Scientist: A loop phenylalanine sits among prolines and isoleucines at this site on a PPC domain-containing protein from Pseudomonadota.

The target is: MTLHANDTTTRDDHTPPIHVEEGRLGKLVMARLKPNQDLTESVEALCRQHGMKTAIVRGAIGSLIDAHLQYATPNGPREMEINGPGVEILNVFGEIGFSDGRGNPHPLQGVVADTDGKIFAGRFVRGANLSFITIEITLQEWVAVKQQEAVPA

The starting minibinder, of 91 residues, is: SLEYKEAVAELKELVEEIIAELKEEYKDLDFSKPEDVREFFKFVNGALMDWIDDNPGLAEQFISYLLVEVAKPGATVADIAKAMVEFVEMQ

In silico complex, binder last:
Amino acid sequence: MTLHANDTTTRDDHTPPIHVEEGRLGKLVMARLKPNQDLTESVEALCRQHGMKTAIVRGAIGSLIDAHLQYATPNGPREMEINGPGVEILNVFGEIGFSDGRGNPHPLQGVVADTDGKIFAGRFVRGANLSFITIEITLQEWVAVKQQEAVPA
Amino acid sequence: SLEYKEAVAELKELVEEIIAELKEEYKDLDFSKPEDVREFFKFVNGALMDWIDDNPGLAEQFISYLLVEVAKPGATVADIAKAMVEFVEMQ
């Protein structure tokens, strides 16, 4: 039955495998970007203008003159340029005010369609994704409730 | 409506300014090159920025009209300038 005499039992300590931060929803902002405004820079400016330290991009509708996306590879980031004019935004999501462990902001991510309807996904390169005509964006403030250790699965 | 007629009148004035700038700074654009098409529409976006923001429905019609004309084989800057005037006159 017992293979190891006086085996020290594993502590009944469910070390959390997942980091969790609890929050609640703050104000909701809907905005329409003007022509030639960069998607990422505009979202960041909207957050500053409305006093939102952290926010979730709930979505975006509109088009880009061209799209410039980035994705990770084993050899580092690779970039794609999707020619327009009028690259359709199908999805945008991301978190503003959060950063990687080096202090860099998380990029916005999403899905676009080119003028032939081909689908591309990736991270929007900052400064390289200008609105064509308009983009309508929805932002939701995220308000920290308290910091918590990850909850065991 | 009066708002529509005011939007068209404003577009007419802006088109006159755009055409002057096209002749001065953009006359050599080659619409067979994607980079030049991008440069053209970035210019149009910027020149019409506030008008587009005020009139998004009419702006979509105008820009869509230009997209069709730019895509025609052999289209020149002069052809597009003419198309802009024609759009305003059709309104």

Colleague: All structures and binding effects here are computed from modelled interfaces, not measured. Each design builds on the best design so far, and mutations carry forward only when I say so.

Scientist: Binder Asn45, in helix 2, touches target Pro35 and hydrogen-bonds to Asn36 and the Ser131 backbone. How does Asn45 to Ala compare with the start?

Colleague: Its predicted affinity falls far short. No reliable pose emerges, perhaps because alanine cannot make those bonds.

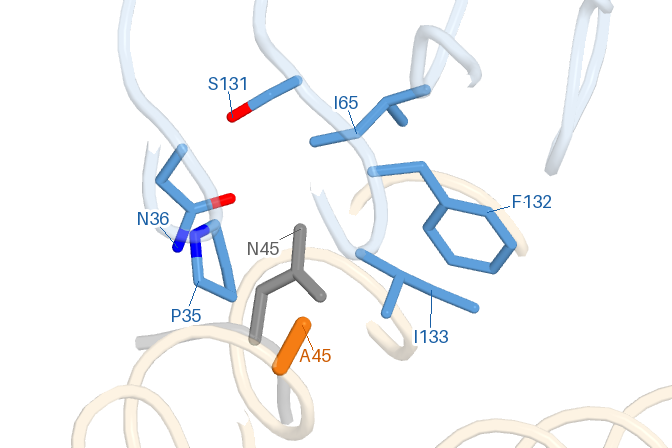
Asn45 to Ala, old side chain gray and new orange, with target residues including Pro35, Asn36 and Ser131 in blue. Only one of the repeated predictions is pictured each time, with dashes for its possible hydrogen bonds; the text follows the consensus of the predictions, so the two can differ.

Scientist: Binder Ile52 rests against target Pro35 and Ile133. What does Ile52 to Asn do?

Colleague: Predicted binding becomes much weaker, with no dependable placement. A polar amide probably suits that nonpolar patch poorly.

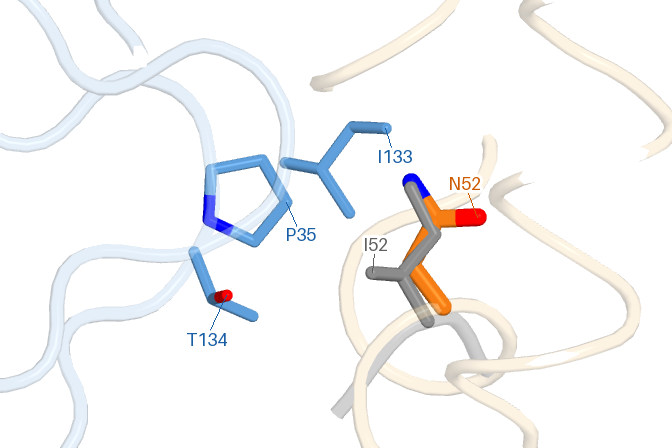
Ile52 to Asn, beside target Pro35 and Ile133.

Scientist: Binder Asn45 bonds to target Asn36 and Ser131, while Pro56 grazes target Arg32. Does Asn45 to His with Pro56 to Gln bind more tightly?

Colleague: No, far less tightly in the prediction, and the pose is uncertain. Histidine may fit poorly, though either mutation could be responsible.

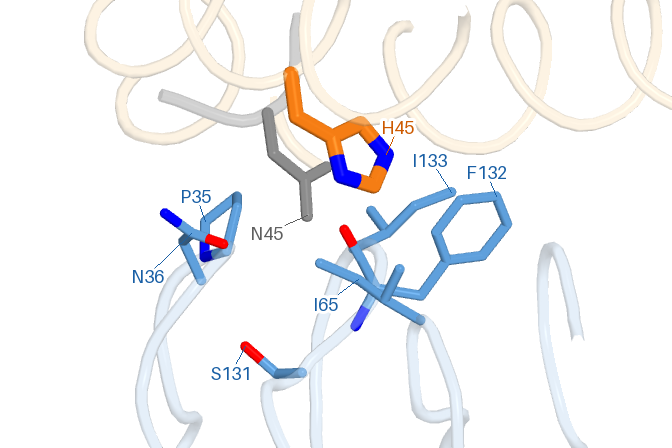
Asn45 to His, beside target Pro35, Asn36 and Ser131.

Scientist: Binder Arg38 forms salt bridges with target Asp66 and Glu81, and Ile63 touches target Phe132 and Ile133. How does Arg38 to Ile with Ile63 to Lys compare?

Colleague: It is predicted to fall short. Ile38 meets target Ile65 and Asp66, while Lys63 keeps its neighbours and bonds to the target's Phe132 backbone. Lost salt bridges or charge beside nonpolar residues could explain it.

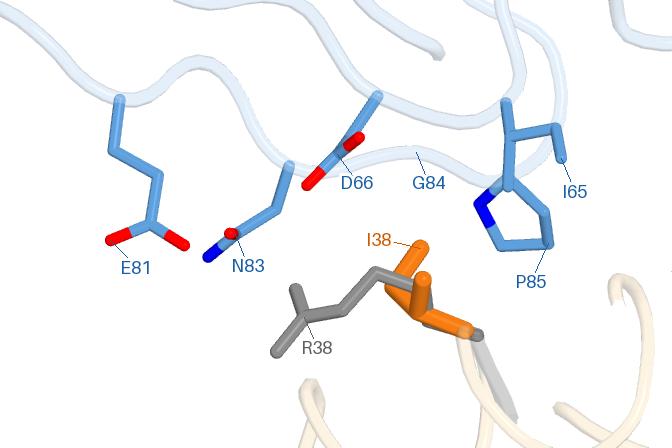
Arg38 to Ile, beside target Ile65, Asp66 and Glu81.

Scientist: What follows from Arg38 to Leu, at those same salt bridges, with Ile52 to Tyr, against target Pro35 and Ile133?

Colleague: Modelled binding becomes weaker. Leu38 touches target Ile65 and Asp66 without pairing charges, Tyr52 loses target Ile133, and binder Asp50 loses its bridge to target Lys34. Any of these might matter.

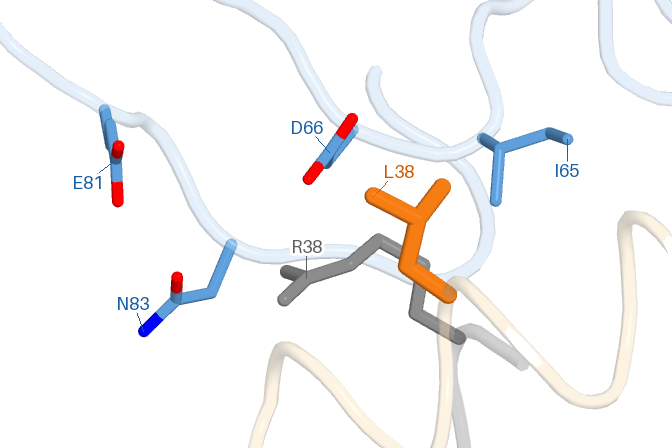
Arg38 to Leu, beside target Ile65, Asp66 and Glu81.

Scientist: Binder Gly46 only brushes target Asn36. Does Gly46 to Ser tighten binding?

Colleague: No, predicted binding is about as tight. Serine also hardly reaches Asn36, so it probably adds little.

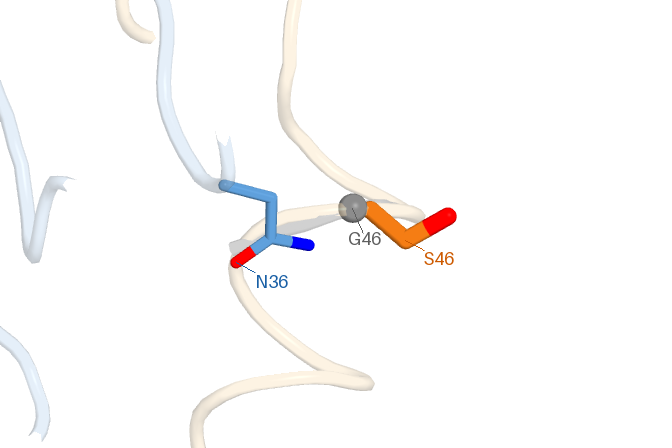
Gly46 to Ser, beside target Asn36.

Scientist: Binder Ile63, in helix 3, lies against target Phe132 and Ile133. How does Ile63 to Val compare?

Colleague: It outperforms the start in predicted affinity and carries forward. Valine keeps both contacts. Binder Asn45 gains a bond to the target's Phe132 backbone and loses Asn36, while binder Arg38 loses target Glu81. The smaller side chain may let the helices settle differently.

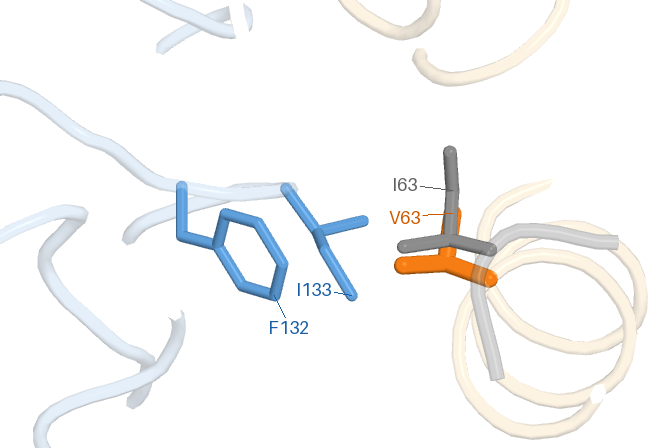
Ile63 to Val, beside target Phe132 and Ile133.

Scientist: Binder Ile18, in helix 1, has no lasting contact with the target. What does Ile18 to Val do?

Colleague: Computed binding becomes weaker. Valine stays clear of the target too, and contacts regained elsewhere don't explain the decline. The binder's own packing may suffer.

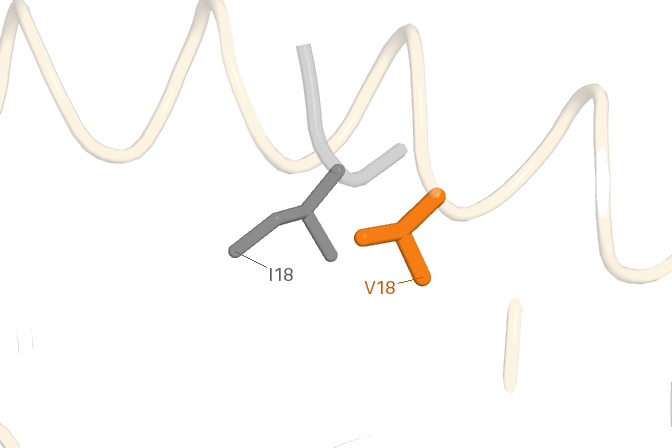
Ile18 to Val, with no target residue close enough to draw.

Scientist: Binder Asn45 now touches target Pro35 and bonds to the Phe132 backbone. Does Asn45 to Phe bind more tightly?

Colleague: No, far less tightly by prediction. No convincing pose appears, and the ring cannot supply that hydrogen bond, which may be why.

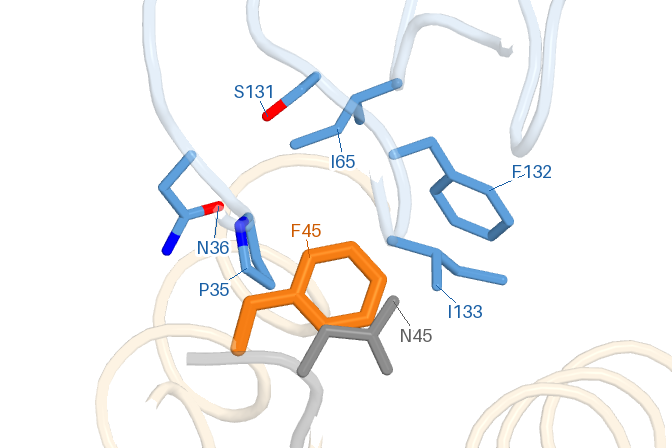
Asn45 to Phe, beside target Pro35, Asn36 and Phe132.

Scientist: Starting from those same contacts, how does Asn45 to Met compare?

Colleague: Its expected affinity falls far short. Methionine lies against target Pro35 and Phe132 without the hydrogen bond, suggesting that packing cannot replace it.

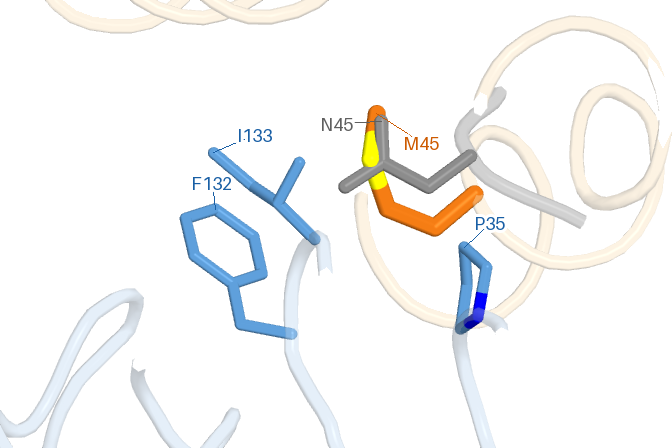
Asn45 to Met, beside target Pro35 and Phe132.

Scientist: Binder Pro56 now leans on target Arg32. What is the consequence of Pro56 to Asp?

Colleague: Predicted binding becomes much weaker. Aspartate forms a salt bridge with Arg32, while binder Asp53 loses its contact with target Lys34. These contacts hardly explain so large a drop.

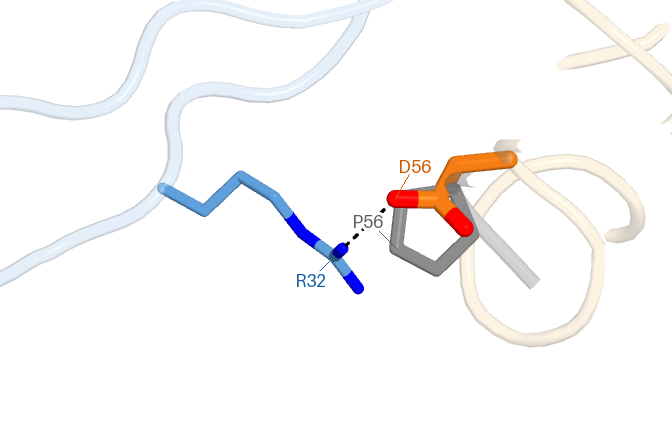
Pro56 to Asp, beside target Arg32.

Scientist: Take Pro56 to Leu, against target Arg32, with Val63 to Ile, against target Phe132 and Ile133. Is binding tighter?

Colleague: No, it is modelled as about equally tight. Both positions keep their partners, though binder Ile52 loses target Pro35 and Ile133. Leucine might offset the return to isoleucine, but it isn't seen alone.

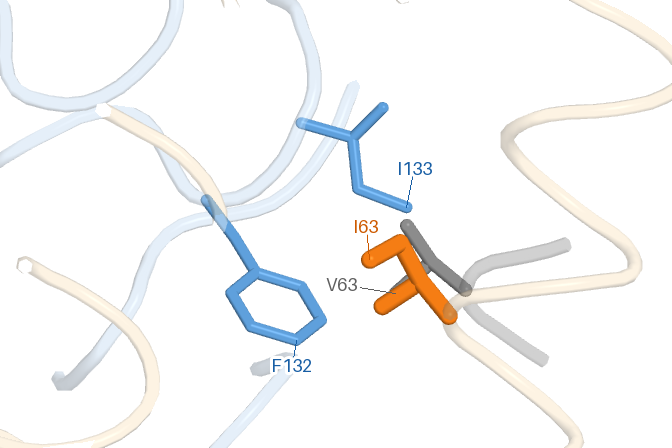
Val63 to Ile, beside target Phe132 and Ile133.

Scientist: Binder Met49 contacts target Lys34 and Pro35. How does Met49 to Ser compare?

Colleague: It is predicted to outperform the best design so far, and carries forward. Serine keeps both contacts, and binder Lys42 now rests against target Asn36. Less bulk may let helix 2 approach this loop more closely.

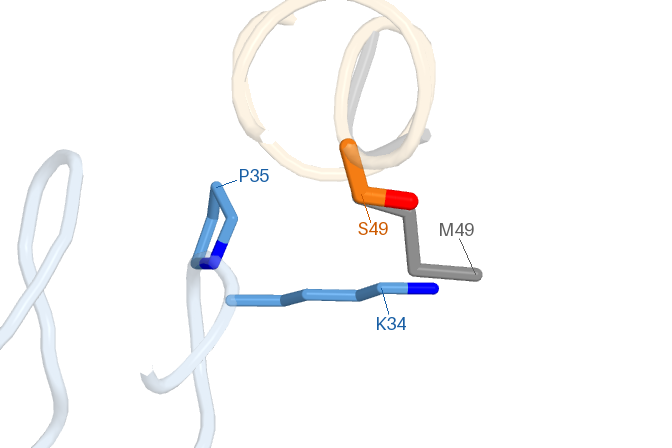
Met49 to Ser, beside target Lys34 and Pro35.

Scientist: With that serine against target Lys34 and Pro35, what does Ser49 to Tyr do?

Colleague: Computed binding becomes much weaker. Tyrosine keeps Lys34 and hydrogen-bonds to target Gln37, but loses Pro35. Space here seems limited.

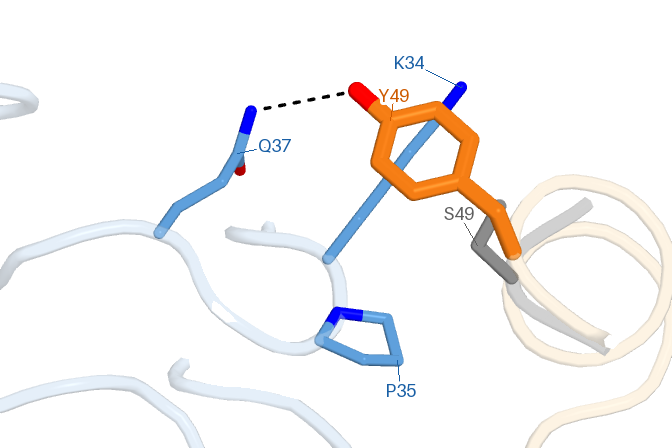
Ser49 to Tyr, beside target Lys34, Pro35 and Gln37.

Scientist: Binder Lys42 touches target Ile65 and Asn36, bonding to the latter through its own backbone, and Pro56 just skims target Arg32. Does Lys42 to Leu with Pro56 to Val bind more tightly?

Colleague: No, less tightly in the prediction. Leucine preserves those contacts and valine rests on Arg32, so the contacts leave this unexplained.

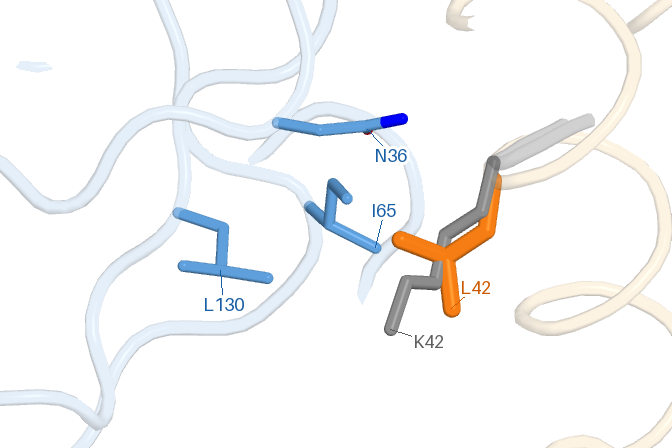
Lys42 to Leu, beside target Asn36 and Ile65.

Scientist: Binder Asn45 still meets target Pro35 and the Phe132 backbone. How does Asn45 to Phe compare now that the binder has Ser49?

Colleague: Its predicted affinity again falls far short. The ring touches both residues without the hydrogen bond, and Ser49 loses target Lys34. A compact amide seems important here.

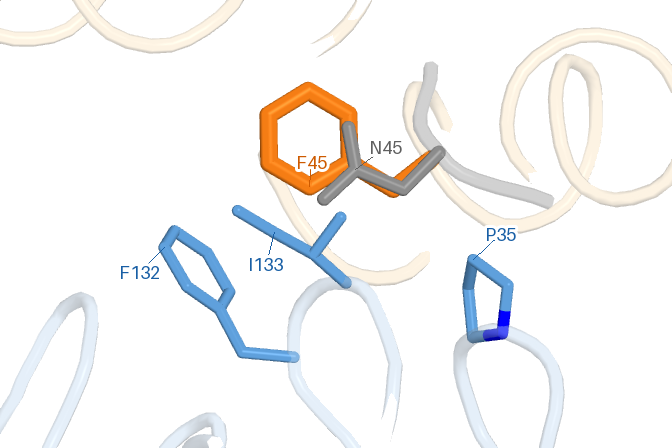
Asn45 to Phe, beside target Pro35, Phe132 and Ile133.

Scientist: Binder Arg38 touches target Ile65 and pairs with Asp66. Binder Asp53 pairs with target Arg32 and touches Lys34. What follows from Arg38 to Lys with Asp53 to Glu?

Colleague: Modelled binding becomes stronger, and both carry forward. Lys38 bridges target Asp66 and Glu81 and hydrogen-bonds to Asn83. Glu53 keeps a backbone bond to target Arg32 but moves its salt bridge to Lys34. The charges may be better placed, though neither mutation can be credited alone.

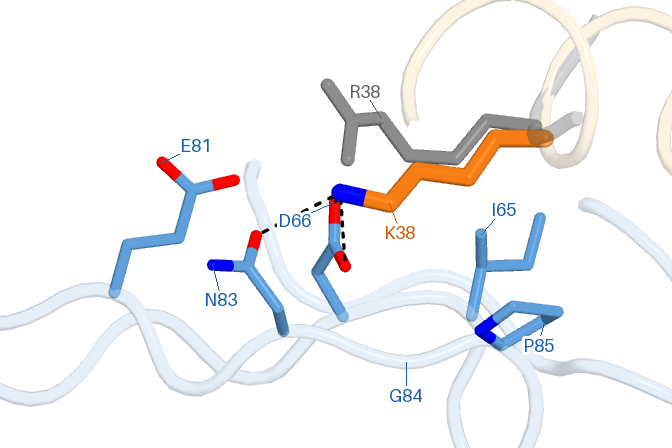
Arg38 to Lys, beside target Asp66, Glu81 and Asn83.

Scientist: Binder Lys42 contacts target Asn36 and Ile65, while Gly46 grazes target Pro35 and Asn36. Does Lys42 to Thr with Gly46 to Asn tighten binding?

Colleague: No, it is predicted to loosen it. Asn46 hydrogen-bonds to target Asn36, but Thr42 scarcely reaches either former partner, which may outweigh the gain.

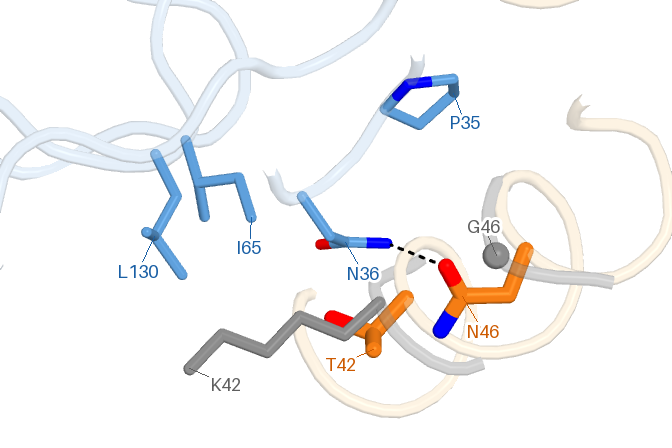
Lys42 to Thr and Gly46 to Asn, beside target Pro35, Asn36 and Ile65.

Scientist: Which design is best overall?

Colleague: The one combining Ile63 to Val, Met49 to Ser, Arg38 to Lys and Asp53 to Glu. Its predicted binding is far better than the start's, with a confidently modelled interface.

Its sequence is: SLEYKEAVAELKELVEEIIAELKEEYKDLDFSKPEDVKEFFKFVNGALSDWIEDNPGLAEQFVSYLLVEVAKPGATVADIAKAMVEFVEMQ

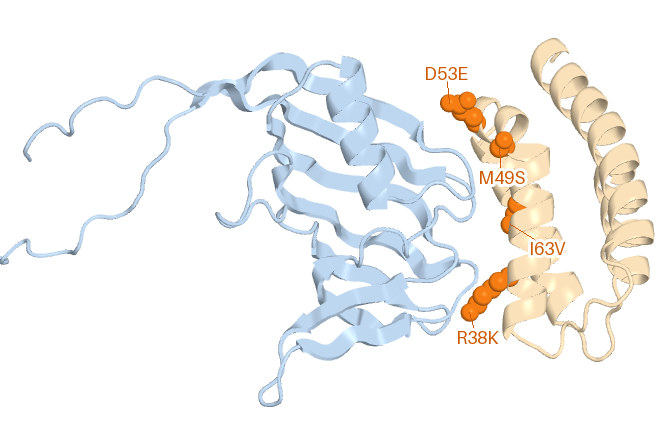
The final complex, target pale blue and binder pale orange, with side chains that differ from the start as orange spheres.

Scientist: So what does this target want from a binder?

Colleague: The predictions favor Asn45 hydrogen-bonding to the target backbone at Phe132, with a small serine at binder position 49. Around them, nonpolar binder residues Val37, Phe41, Ile52, Val63 and Leu67 cover target Pro35, Pro85, Phe132 and Ile133. Complementary charges complete the interface: binder Lys38 faces target Asp66 and Glu81, and binder Asp50 and Glu53 face target Lys34.

On the binder, they argue against replacing Asn45, putting asparagine at 52, tyrosine at 49 or aspartate at 56, and trimming Ile18. Keeping a positive charge at 38 and lysine at 42 also looks preferable, though that evidence comes only from paired mutations.